Side-chain replacements in an antibody Fv directed at a Bacillus cereus group discoidin domain

The surface covered by the starting Fv on its target, a discoidin domain-containing protein from the Bacillus cereus group, consisted mostly of loops, with short stretches of strand at one side. It presented aromatic rings among acidic and amide side chains. All structures, and all gains, losses and ties reported here, were computational estimates rather than measurements.

Target sequence: MKVSTNSEESSQVEDLASHAIDGNPDTLWHSKWSEQNQYPYSLTLEMDEMQTITQVAYLPRQDSEENGRILQYNIYTSVDGLTFEKVSSGTWENNSDKKTATFAPVSAKYVKLAVLNGVNGFASAAEVDILGY

Starting Fv: VH: DVQLQESGPSLVKPSQTLSLTCSVTGDSISKRFWSWIRKFPGNRLEYMGFVSYRGIGVYNPSLKSRISITRDTSKNQYYLDLNSVTTEDTATYYCANLNLPYWGQGTLVTVSA VL: DIVLTQSPATLSVTPGNSVSLSCRASQSIGTSLHWYQQKSHESPRLLIKYASTLESGIPSRFSGSGSGTDFTLSINSVETEDFGMYFCQQSIQQPFTFGGGTKLEIK

In silico complex, binder last:
Amino acid sequence: MKVSTNSEESSQVEDLASHAIDGNPDTLWHSKWSEQNQYPYSLTLEMDEMQTITQVAYLPRQDSEENGRILQYNIYTSVDGLTFEKVSSGTWENNSDKKTATFAPVSAKYVKLAVLNGVNGFASAAEVDILGY
Amino acid sequence: DVQLQESGPSLVKPSQTLSLTCSVTGDSISKRFWSWIRKFPGNRLEYMGFVSYRGIGVYNPSLKSRISITRDTSKNQYYLDLNSVTTEDTATYYCANLNLPYWGQGTLVTVSA
Amino acid sequence: DIVLTQSPATLSVTPGNSVSLSCRASQSIGTSLHWYQQKSHESPRLLIKYASTLESGIPSRFSGSGSGTDFTLSINSVETEDFGMYFCQQSIQQPFTFGGGTKLEIK
């Protein structure tokens, strides 16, 4: 699985988008904080092959900090990486508990988690997982 | 409990640099974002900027050429430097952590000849 | 910059009555709106975070509502300790900005 983003803090290599898919809850993606930025931010995950998916799971940062906890989101899917369809939208509580977005089954190769609002104008993630059959 | 305390001069002459210190107790400054905010006469609040947990300052564009926010993790302190002050910089200056709702007591700085 | 407009500028109230304070944003800020109280010679005190979440230790007579551009702070049965300045602040984008404040005073 590959990941890309439109915003990440890379000045110290600790906050890269790849940390959201590395399976380590002690590493994180963080949107760029060294410059002024504005929503939306996104992570786009490319699966190795087309899959039928039903859920995106989001694990917030697990350190003592709350910056960038995702509060409002959209989930998009794509088969070609060019045309994206929204399959879910919602809000998540401001805490460190694992969150989910569940939607009707869809065939996709790409999943985009779009962040419309987060703590203090940022976005962050310890892990983002795609679930389905 | 986290406590913040501002210190520095109460009077600065025009064209000089205003320099303030925020001393933090009860938490490590290396773990959080730390801000400076000022309140002008007439109750207008202005968010000046912050220093990140990586030691990088990010500033309100209205101040960007005049402001520096830095830290010293060994002293658990962070600092405000505001260059080339005028009487319009007279305000009460607060250090704050907006992620944890802690503010210092504030310090009045008057810019006057 | 996102402009926050608070109204009214001054609100006179007899203790025991209820009041509402308004904050309007120049563009949608979702629920990223916070309310502070500041009494004379004190630092700002956080009351409500994210439009409606009461900060720990704040009396339940305070409540907040709204989303998008229009937000309200409500105080049920105002007490004498509630008089002072009230500010809203947005955190959806930098630079963070504050409203001009509402002064709550005894009638």
């Amino acid at each position: 699985m590959k990941v890309s983003t439109n915003s990440e803090e890379s000045s110290q290599v600790e906050d890269l988008a790849s940390h959201a898919i590395d399976g380590n809850p002690d590493t994180l993606w963080h949107s760029k904080w060294s410059e002024q930025n504005q929503y939306p931010y996104s992570l786009t995950l490319e699966m190795d092959e087309m899959q039928t998916i039903t859920q995106v799971a989001y694990l917030p940062r697990q350190d003592s900090e709350e910056n960038g906890r995702i509060l409002q989101y959209n989930i998009y899917t794509s088969v070609d990486g060019l045309t994206f369809e929204k399959v879910s939208s919602g809000t998540w509580e401001n805490n460190s508990d694992k969150k989910t977005a569940t939607f009707a089954p869809v065939s996709a190769k790409y999943v985009k988690l779009a962040v419309l609002n987060g703590v203090n104008g940022f976005a962050s993630a310890a892990e983002v997982d795609i679930l389905g059959y | 409990d986290v406590q913040l305390q501002e210190s520095g001069p109460s009077l600065v002459k025009p064209s000089q640099t205003l320099s303030l210190t925020c001393s933090v107790t009860g938490d490590s400054i290396s773990k959080r974002f730390w801000s400076w905010i000022r309140k002008f006469p007439g109750n207008r609040l202005e968010y000046m900027g912050f220093v990140s947990y990586r030691g990088i300052g990010v500033y309100n564009p209205s101040l960007k050429s005049r402001i520096s926010i830095t830290r010293d993790t060994s002293k658990n302190q962070y600092y405000l430097d505001l260059n080339s002050v005028t009487t319009e910089d007279t305000a009460t200056y607060y250090c704050a952590n907006l992620n944890l709702p802690y503010w210092g007591q504030g310090t009045l700085v008057t810019v006057s000849a | 910059d996102i402009v926050l407009t608070q109204s009214p500028a001054t609100l006179s109230v007899t203790p025991g009555n209820s009041v509402s304070l308004s904050c309007r944003a120049s563009q949608s800020i979702g629920t990223s709106l916070h309310w502070y109280q500041q009494k004379s010679h004190e630092s700002p005190r956080l009351l409500i975070k994210y439009a409606s979440t009461l900060e720990s230790g704040i009396p339940s007579r305070f409540s907040g509502s709204g989303s998008g551009t229009d937000f309200t702070l409500s105080i049920n049965s105002v007490e004498t300790e509630d008089f002072g300045m009230y500010f809203c602040q947005q955190s959806i984008q930098q630079p963070f900005t504050f409203g001009g404040g509402t002064k709550l005073e005894i009638k």

Numbering is sequential along each chain. Binder residues are labelled VH or VL, and unlabelled residues belong to the target. Each variant was compared with the parent sequence, the best design up to that point.

1. The first variant carried methionine in place of VH Tyr53, phenylalanine in place of VH Ile56, threonine in place of VH Tyr59 and glutamate in place of VL Gln94, and its predicted binding was weaker than the parent's. In CDR-H2, VH Tyr53 had hydrogen-bonded to Asp15 and VH Ile56 had rested against Trp33, while the other two residues only grazed the target. The variant could not be placed reliably, and no single replacement could be blamed.

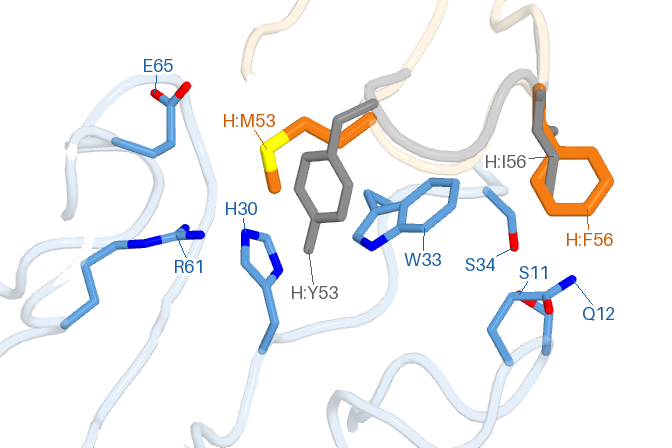
Replacements at VH 53 and 56, laid onto the parent's pose near target Trp33, Arg61 and Glu65, with old side chains gray, new ones orange and target residues blue. The close-ups each come from a single predicted structure, whose polar contacts are dashed; some don't hold up in repeat predictions, and the text doesn't count them.

2. With valine in place of VH Phe33, leucine in place of VH Arg54, leucine in place of VL Gln93 and asparagine in place of VL Phe96, predicted binding was reduced. The replacements removed the rings that had met Trp33 and Phe122 (VH Phe33) and Asn120 (VL Phe96), as well as the salt bridge from VH Arg54 to Glu14. No dependable binding geometry emerged, and the individual effects were not separable.

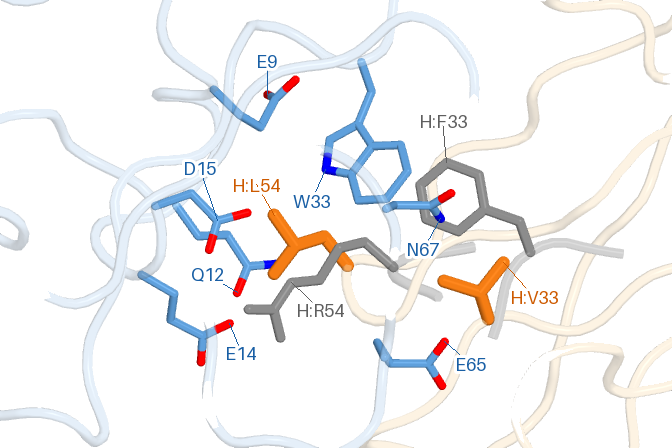
Leucine at VH 54 and valine at VH 33, with target Glu14, Trp33 and Glu65.

3. When glycine was put in place of VL Ser91, modelled binding went down. This CDR-L3 serine had formed a backbone-to-backbone hydrogen bond with Gly121. Glycine can make the same bond, but its flexibility may have loosened the loop, and the complex was no longer modelled with confidence.

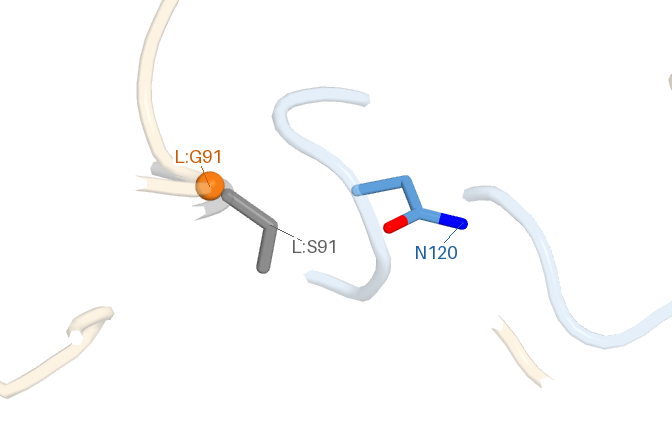
Glycine in place of VL Ser91, with target Asn120.

4. Leucine in place of VL Ser91 hurt predicted binding. Again the Fv had no well-defined placement. A bulky side chain may have crowded the close backbone approach to Gly121, so the two results together suggested a need for a small residue less flexible than glycine.

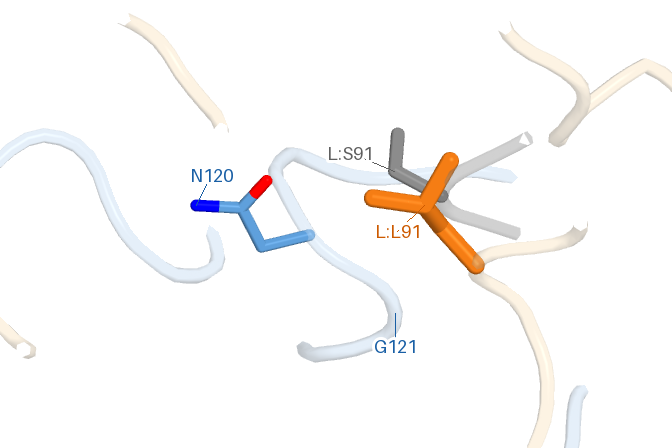
Leucine in place of VL Ser91, with target Asn120 and Gly121.

5. Tyrosine in place of VH Arg54 was judged a large gain in predicted binding. The CDR-H2 arginine had lain against Gln12, Glu14 and Trp33, forming a salt bridge with Glu14. Tyrosine gave up the salt bridge, kept those neighbours and hydrogen-bonded to Asp15. Adjacent VH Tyr53 exchanged its own bond to Asp15 for bonds to Arg61 and Asn67 and contact with Glu65, while VH Asn99 lost its bond to Asn67. A rigid ring beside Trp33 appeared to suit this site better than a flexible cation. The variant became the parent.

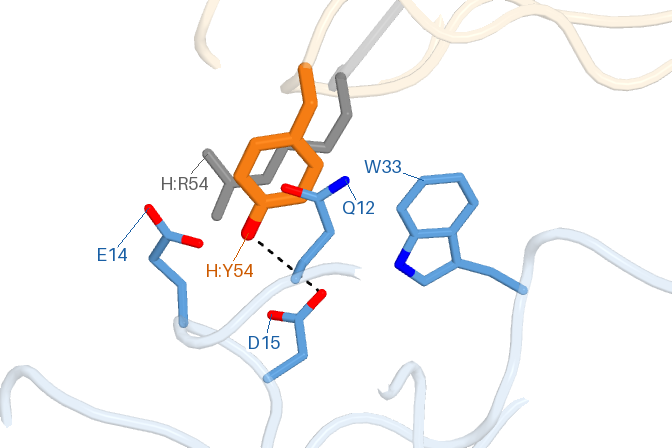
Tyrosine in place of VH Arg54, with target Gln12, Glu14, Asp15 and Trp33.

6. The variant with tyrosine in place of VL Gly30 was assessed next, and its computed binding was stronger than the parent's. The CDR-L1 glycine had made no persistent contact, whereas tyrosine lay across Gln72, Leu116 and Asn117. Covering this previously unused strand surface probably explained the gain, and the replacement was carried forward.

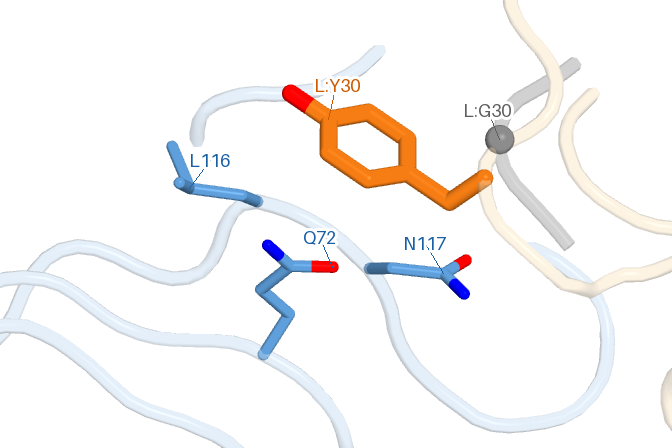
Tyrosine in place of VL Gly30, with target Gln72, Leu116 and Asn117.

7. After isoleucine was put in place of VH Leu98, predicted binding was essentially unchanged. Both isomers sat against Asn120 from CDR-H3, which suggested that the contact was indifferent to side-chain branching. Leucine was retained.

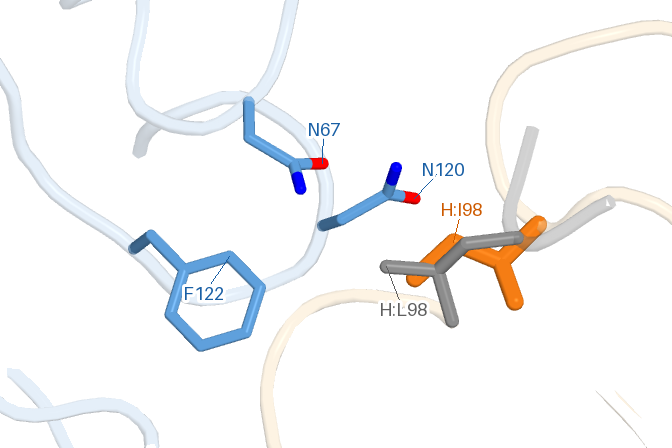
Isoleucine in place of VH Leu98, with target Asn67, Asn120 and Phe122.

8. When glycine stood in place of VL Ser32, expected binding fell sharply. The serine had hydrogen-bonded to Asn117, which glycine hardly reached, and VL Tyr30 lost contact with Gln72 and Leu116. New bonds from VL Thr31 to Asn117 and from VL Gln93 to Gln38 did not compensate. The serine therefore seemed both to anchor CDR-L1 and to help position the tyrosine ring.

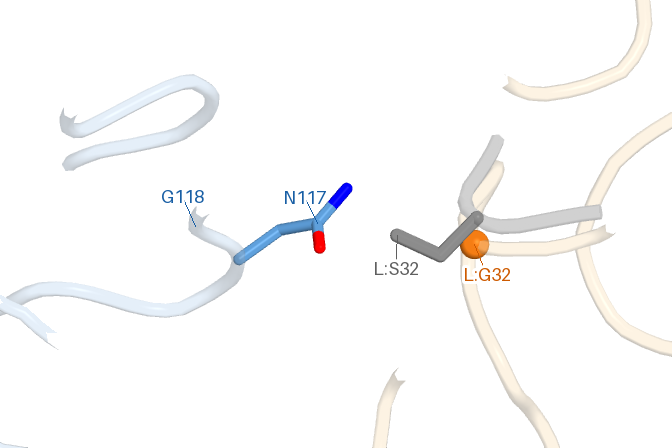
Glycine in place of VL Ser32, with target Asn117 and Gly118.

9. Serine in place of VH Asn99 made little difference to predicted binding. It preserved the hydrogen bond from CDR-H3 to Asn120 and added one to Glu66, but VH Arg32 lost its bond to the Ser64 backbone and VH Leu98 lost contact with Asn120. These changes may have cancelled out, and the parent was kept.

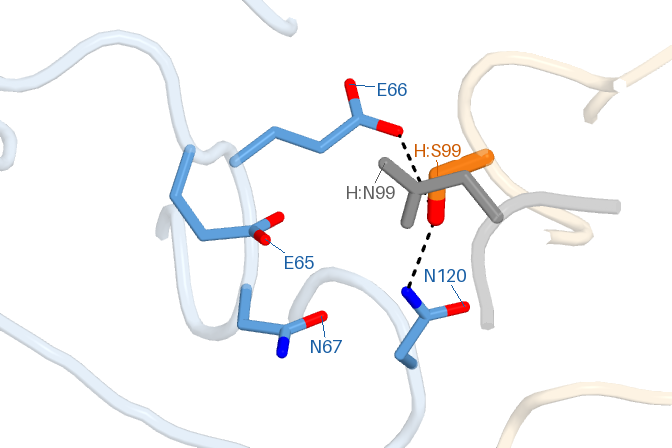
Serine in place of VH Asn99, with target Glu65, Glu66, Asn67 and Asn120.

10. Glycine in place of VH Val58 counted as a loss in modelled binding. The CDR-H2 valine had covered Trp33 and Ser34, and glycine held no lasting contact. A hydrogen bond to Asn67 also passed from VH Tyr53 to VH Asn99. Lost nonpolar contact beside the tryptophan was the likeliest cause.

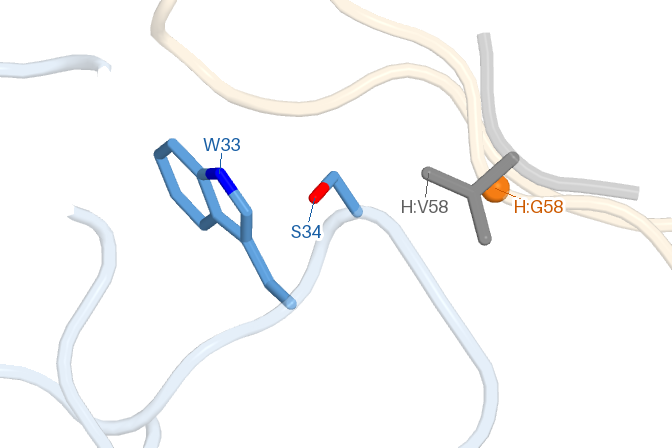
Glycine in place of VH Val58, with target Trp33 and Ser34.

11. This variant combined tyrosine in place of VH Phe33, alanine in place of VH Ser52, methionine in place of VH Leu98 and serine in place of VL Tyr30, and it was predicted to bind more weakly than the parent. The ring at VH 33 left Trp33 and Phe122 for Glu65 and Asn67. VL Ser30 hydrogen-bonded to Gln72 and Asn117 but did not cover Leu116. The alanine and methionine kept their predecessors' contacts, while VH Tyr53 lost Glu65 and Asn67 and VH Tyr54 lost its bond to Asp15. Reduced hydrophobic contact was a plausible cause, although no replacement was isolated.

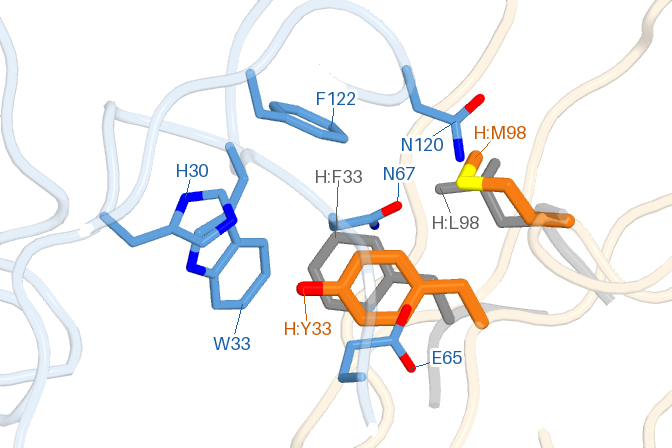
Tyrosine at VH 33 and methionine at VH 98, with target Trp33, Glu65, Asn67, Asn120 and Phe122.

12. With histidine in place of VH Arg32, glycine in place of VH Ile56, methionine in place of VH Leu98 and tyrosine in place of VL Ile92, predicted binding improved. In CDR-H1, histidine made a hydrogen bond to Glu65, where arginine had formed a salt bridge and also bonded to Ser64. Glycine relinquished most contact with Trp33, methionine stayed against Asn120, and VL Tyr92 met Tyr39 and Asn117 as isoleucine had. VH Tyr54 gained Val13 but lost Gln12 and its bond to Asp15, and VH Tyr53 lost its bond to Asn67. VH Val58 reached Glu35, and VL Thr31 bonded to Gln72. These mixed changes did not clearly explain the gain, and all four replacements entered the parent together.

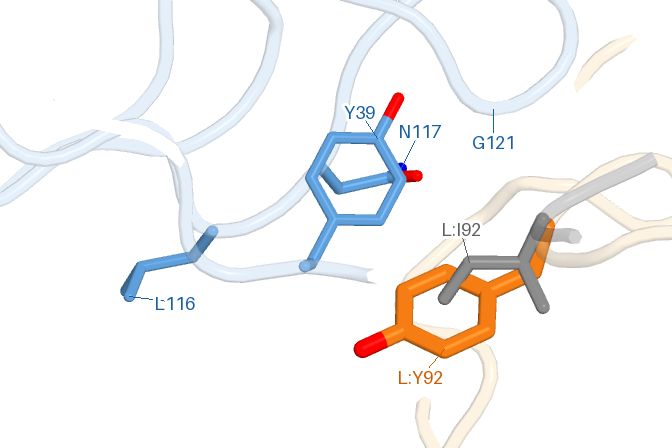
Tyrosine in place of VL Ile92, with target Tyr39, Leu116, Asn117 and Gly121.

13. When arginine was put in place of VH Ser52, computed binding decreased. Like serine, it touched Trp33, and it added a salt bridge to Asp15, but its positive charge came close to Arg61. Neighbouring VH Tyr54 also shifted from Val13 to Gln12. Repulsion and crowding may have outweighed the new ion pair, and serine was retained.

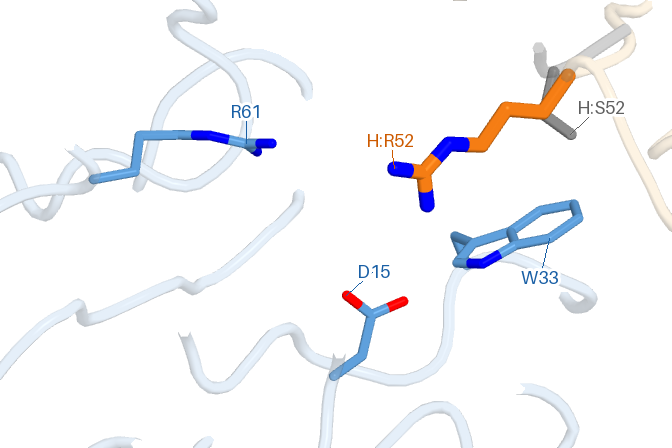
Arginine in place of VH Ser52, with target Asp15, Trp33 and Arg61.

14. Phenylalanine in place of VL Tyr30 left predicted binding about the same. Both rings covered Gln72, Leu116 and Asn117, implying that the hydroxyl contributed little. Tyrosine remained in the parent.

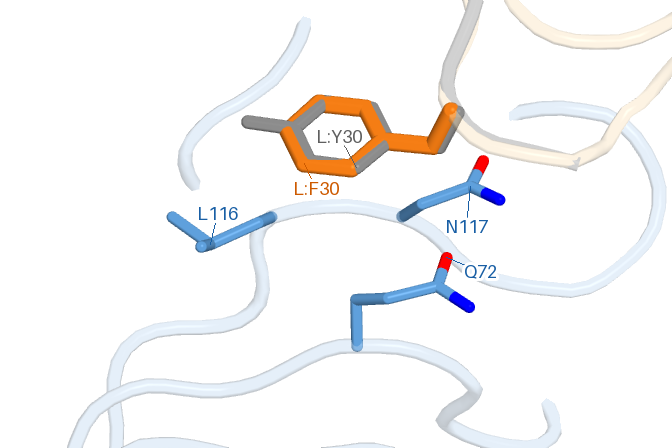
Phenylalanine in place of VL Tyr30, with target Gln72, Leu116 and Asn117.

15. Lysine in place of VH His32, arginine in place of VH Tyr54, serine in place of VH Asn99 and isoleucine in place of VL Tyr92 together amounted to a large loss in predicted binding. Lysine bonded to the Ser64 backbone and serine only to Asn120, so both positions lost their bonds to Glu65. Arginine formed a salt bridge with Asp15 but left Val13, while isoleucine still met Tyr39 and Asn117. The result agreed with the preference for tyrosine at VH 54 in variant 5, although the other replacements could have contributed.

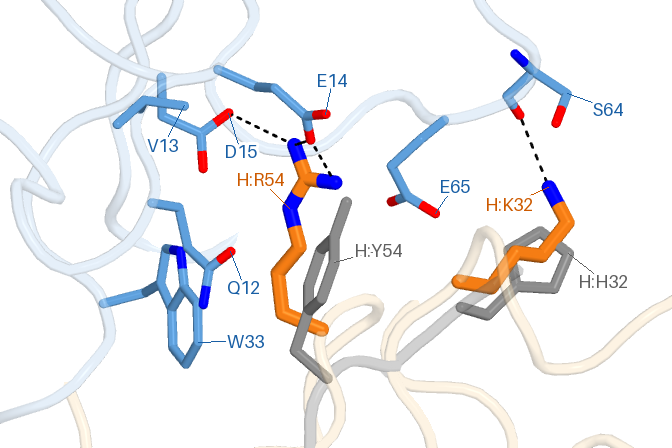
Arginine at VH 54 and lysine at VH 32, with target Val13, Asp15, Trp33, Ser64 and Glu65.

The best design overall was variant 12, which had a confidently modelled interface and was predicted to bind far better than the starting Fv. It differed from the start by VH His32, Tyr54, Gly56 and Met98 and by VL Tyr30 and Tyr92.

Final Fv: VH: DVQLQESGPSLVKPSQTLSLTCSVTGDSISKHFWSWIRKFPGNRLEYMGFVSYYGGGVYNPSLKSRISITRDTSKNQYYLDLNSVTTEDTATYYCANMNLPYWGQGTLVTVSA VL: DIVLTQSPATLSVTPGNSVSLSCRASQSIYTSLHWYQQKSHESPRLLIKYASTLESGIPSRFSGSGSGTDFTLSINSVETEDFGMYFCQQSYQQPFTFGGGTKLEIK

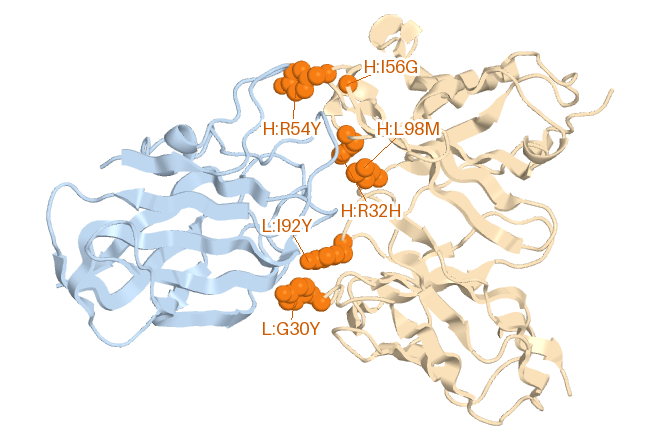
The final complex, with the target pale blue, the Fv pale orange and side chains that differ from the start shown as orange spheres.

For this target, the predictions favored enclosing Trp33 with tyrosine at VH 54, valine nearby at VH 58 and a small residue at VH 52. Phenylalanine at VH 33 also met Trp33 and Phe122, although it was never replaced alone. The strand patch of Gln72, Leu116 and Asn117 was best served by an aromatic ring at VL 30, either tyrosine or phenylalanine. Serine was favored at VL 32, bonding to Asn117, and at VL 91, where the backbone paired with Gly121. Beside Asn120, VH 98 accepted different nonpolar side chains and VH 99 accepted asparagine or serine.

The predictions argued against glycine at VL 32, VL 91 or VH 58, bulk at VL 91, and arginine at VH 52 or VH 54. Although the surface offered several acidic residues, the modelled interface gained more from well-placed rings and neutral hydrogen bonds than from salt bridges.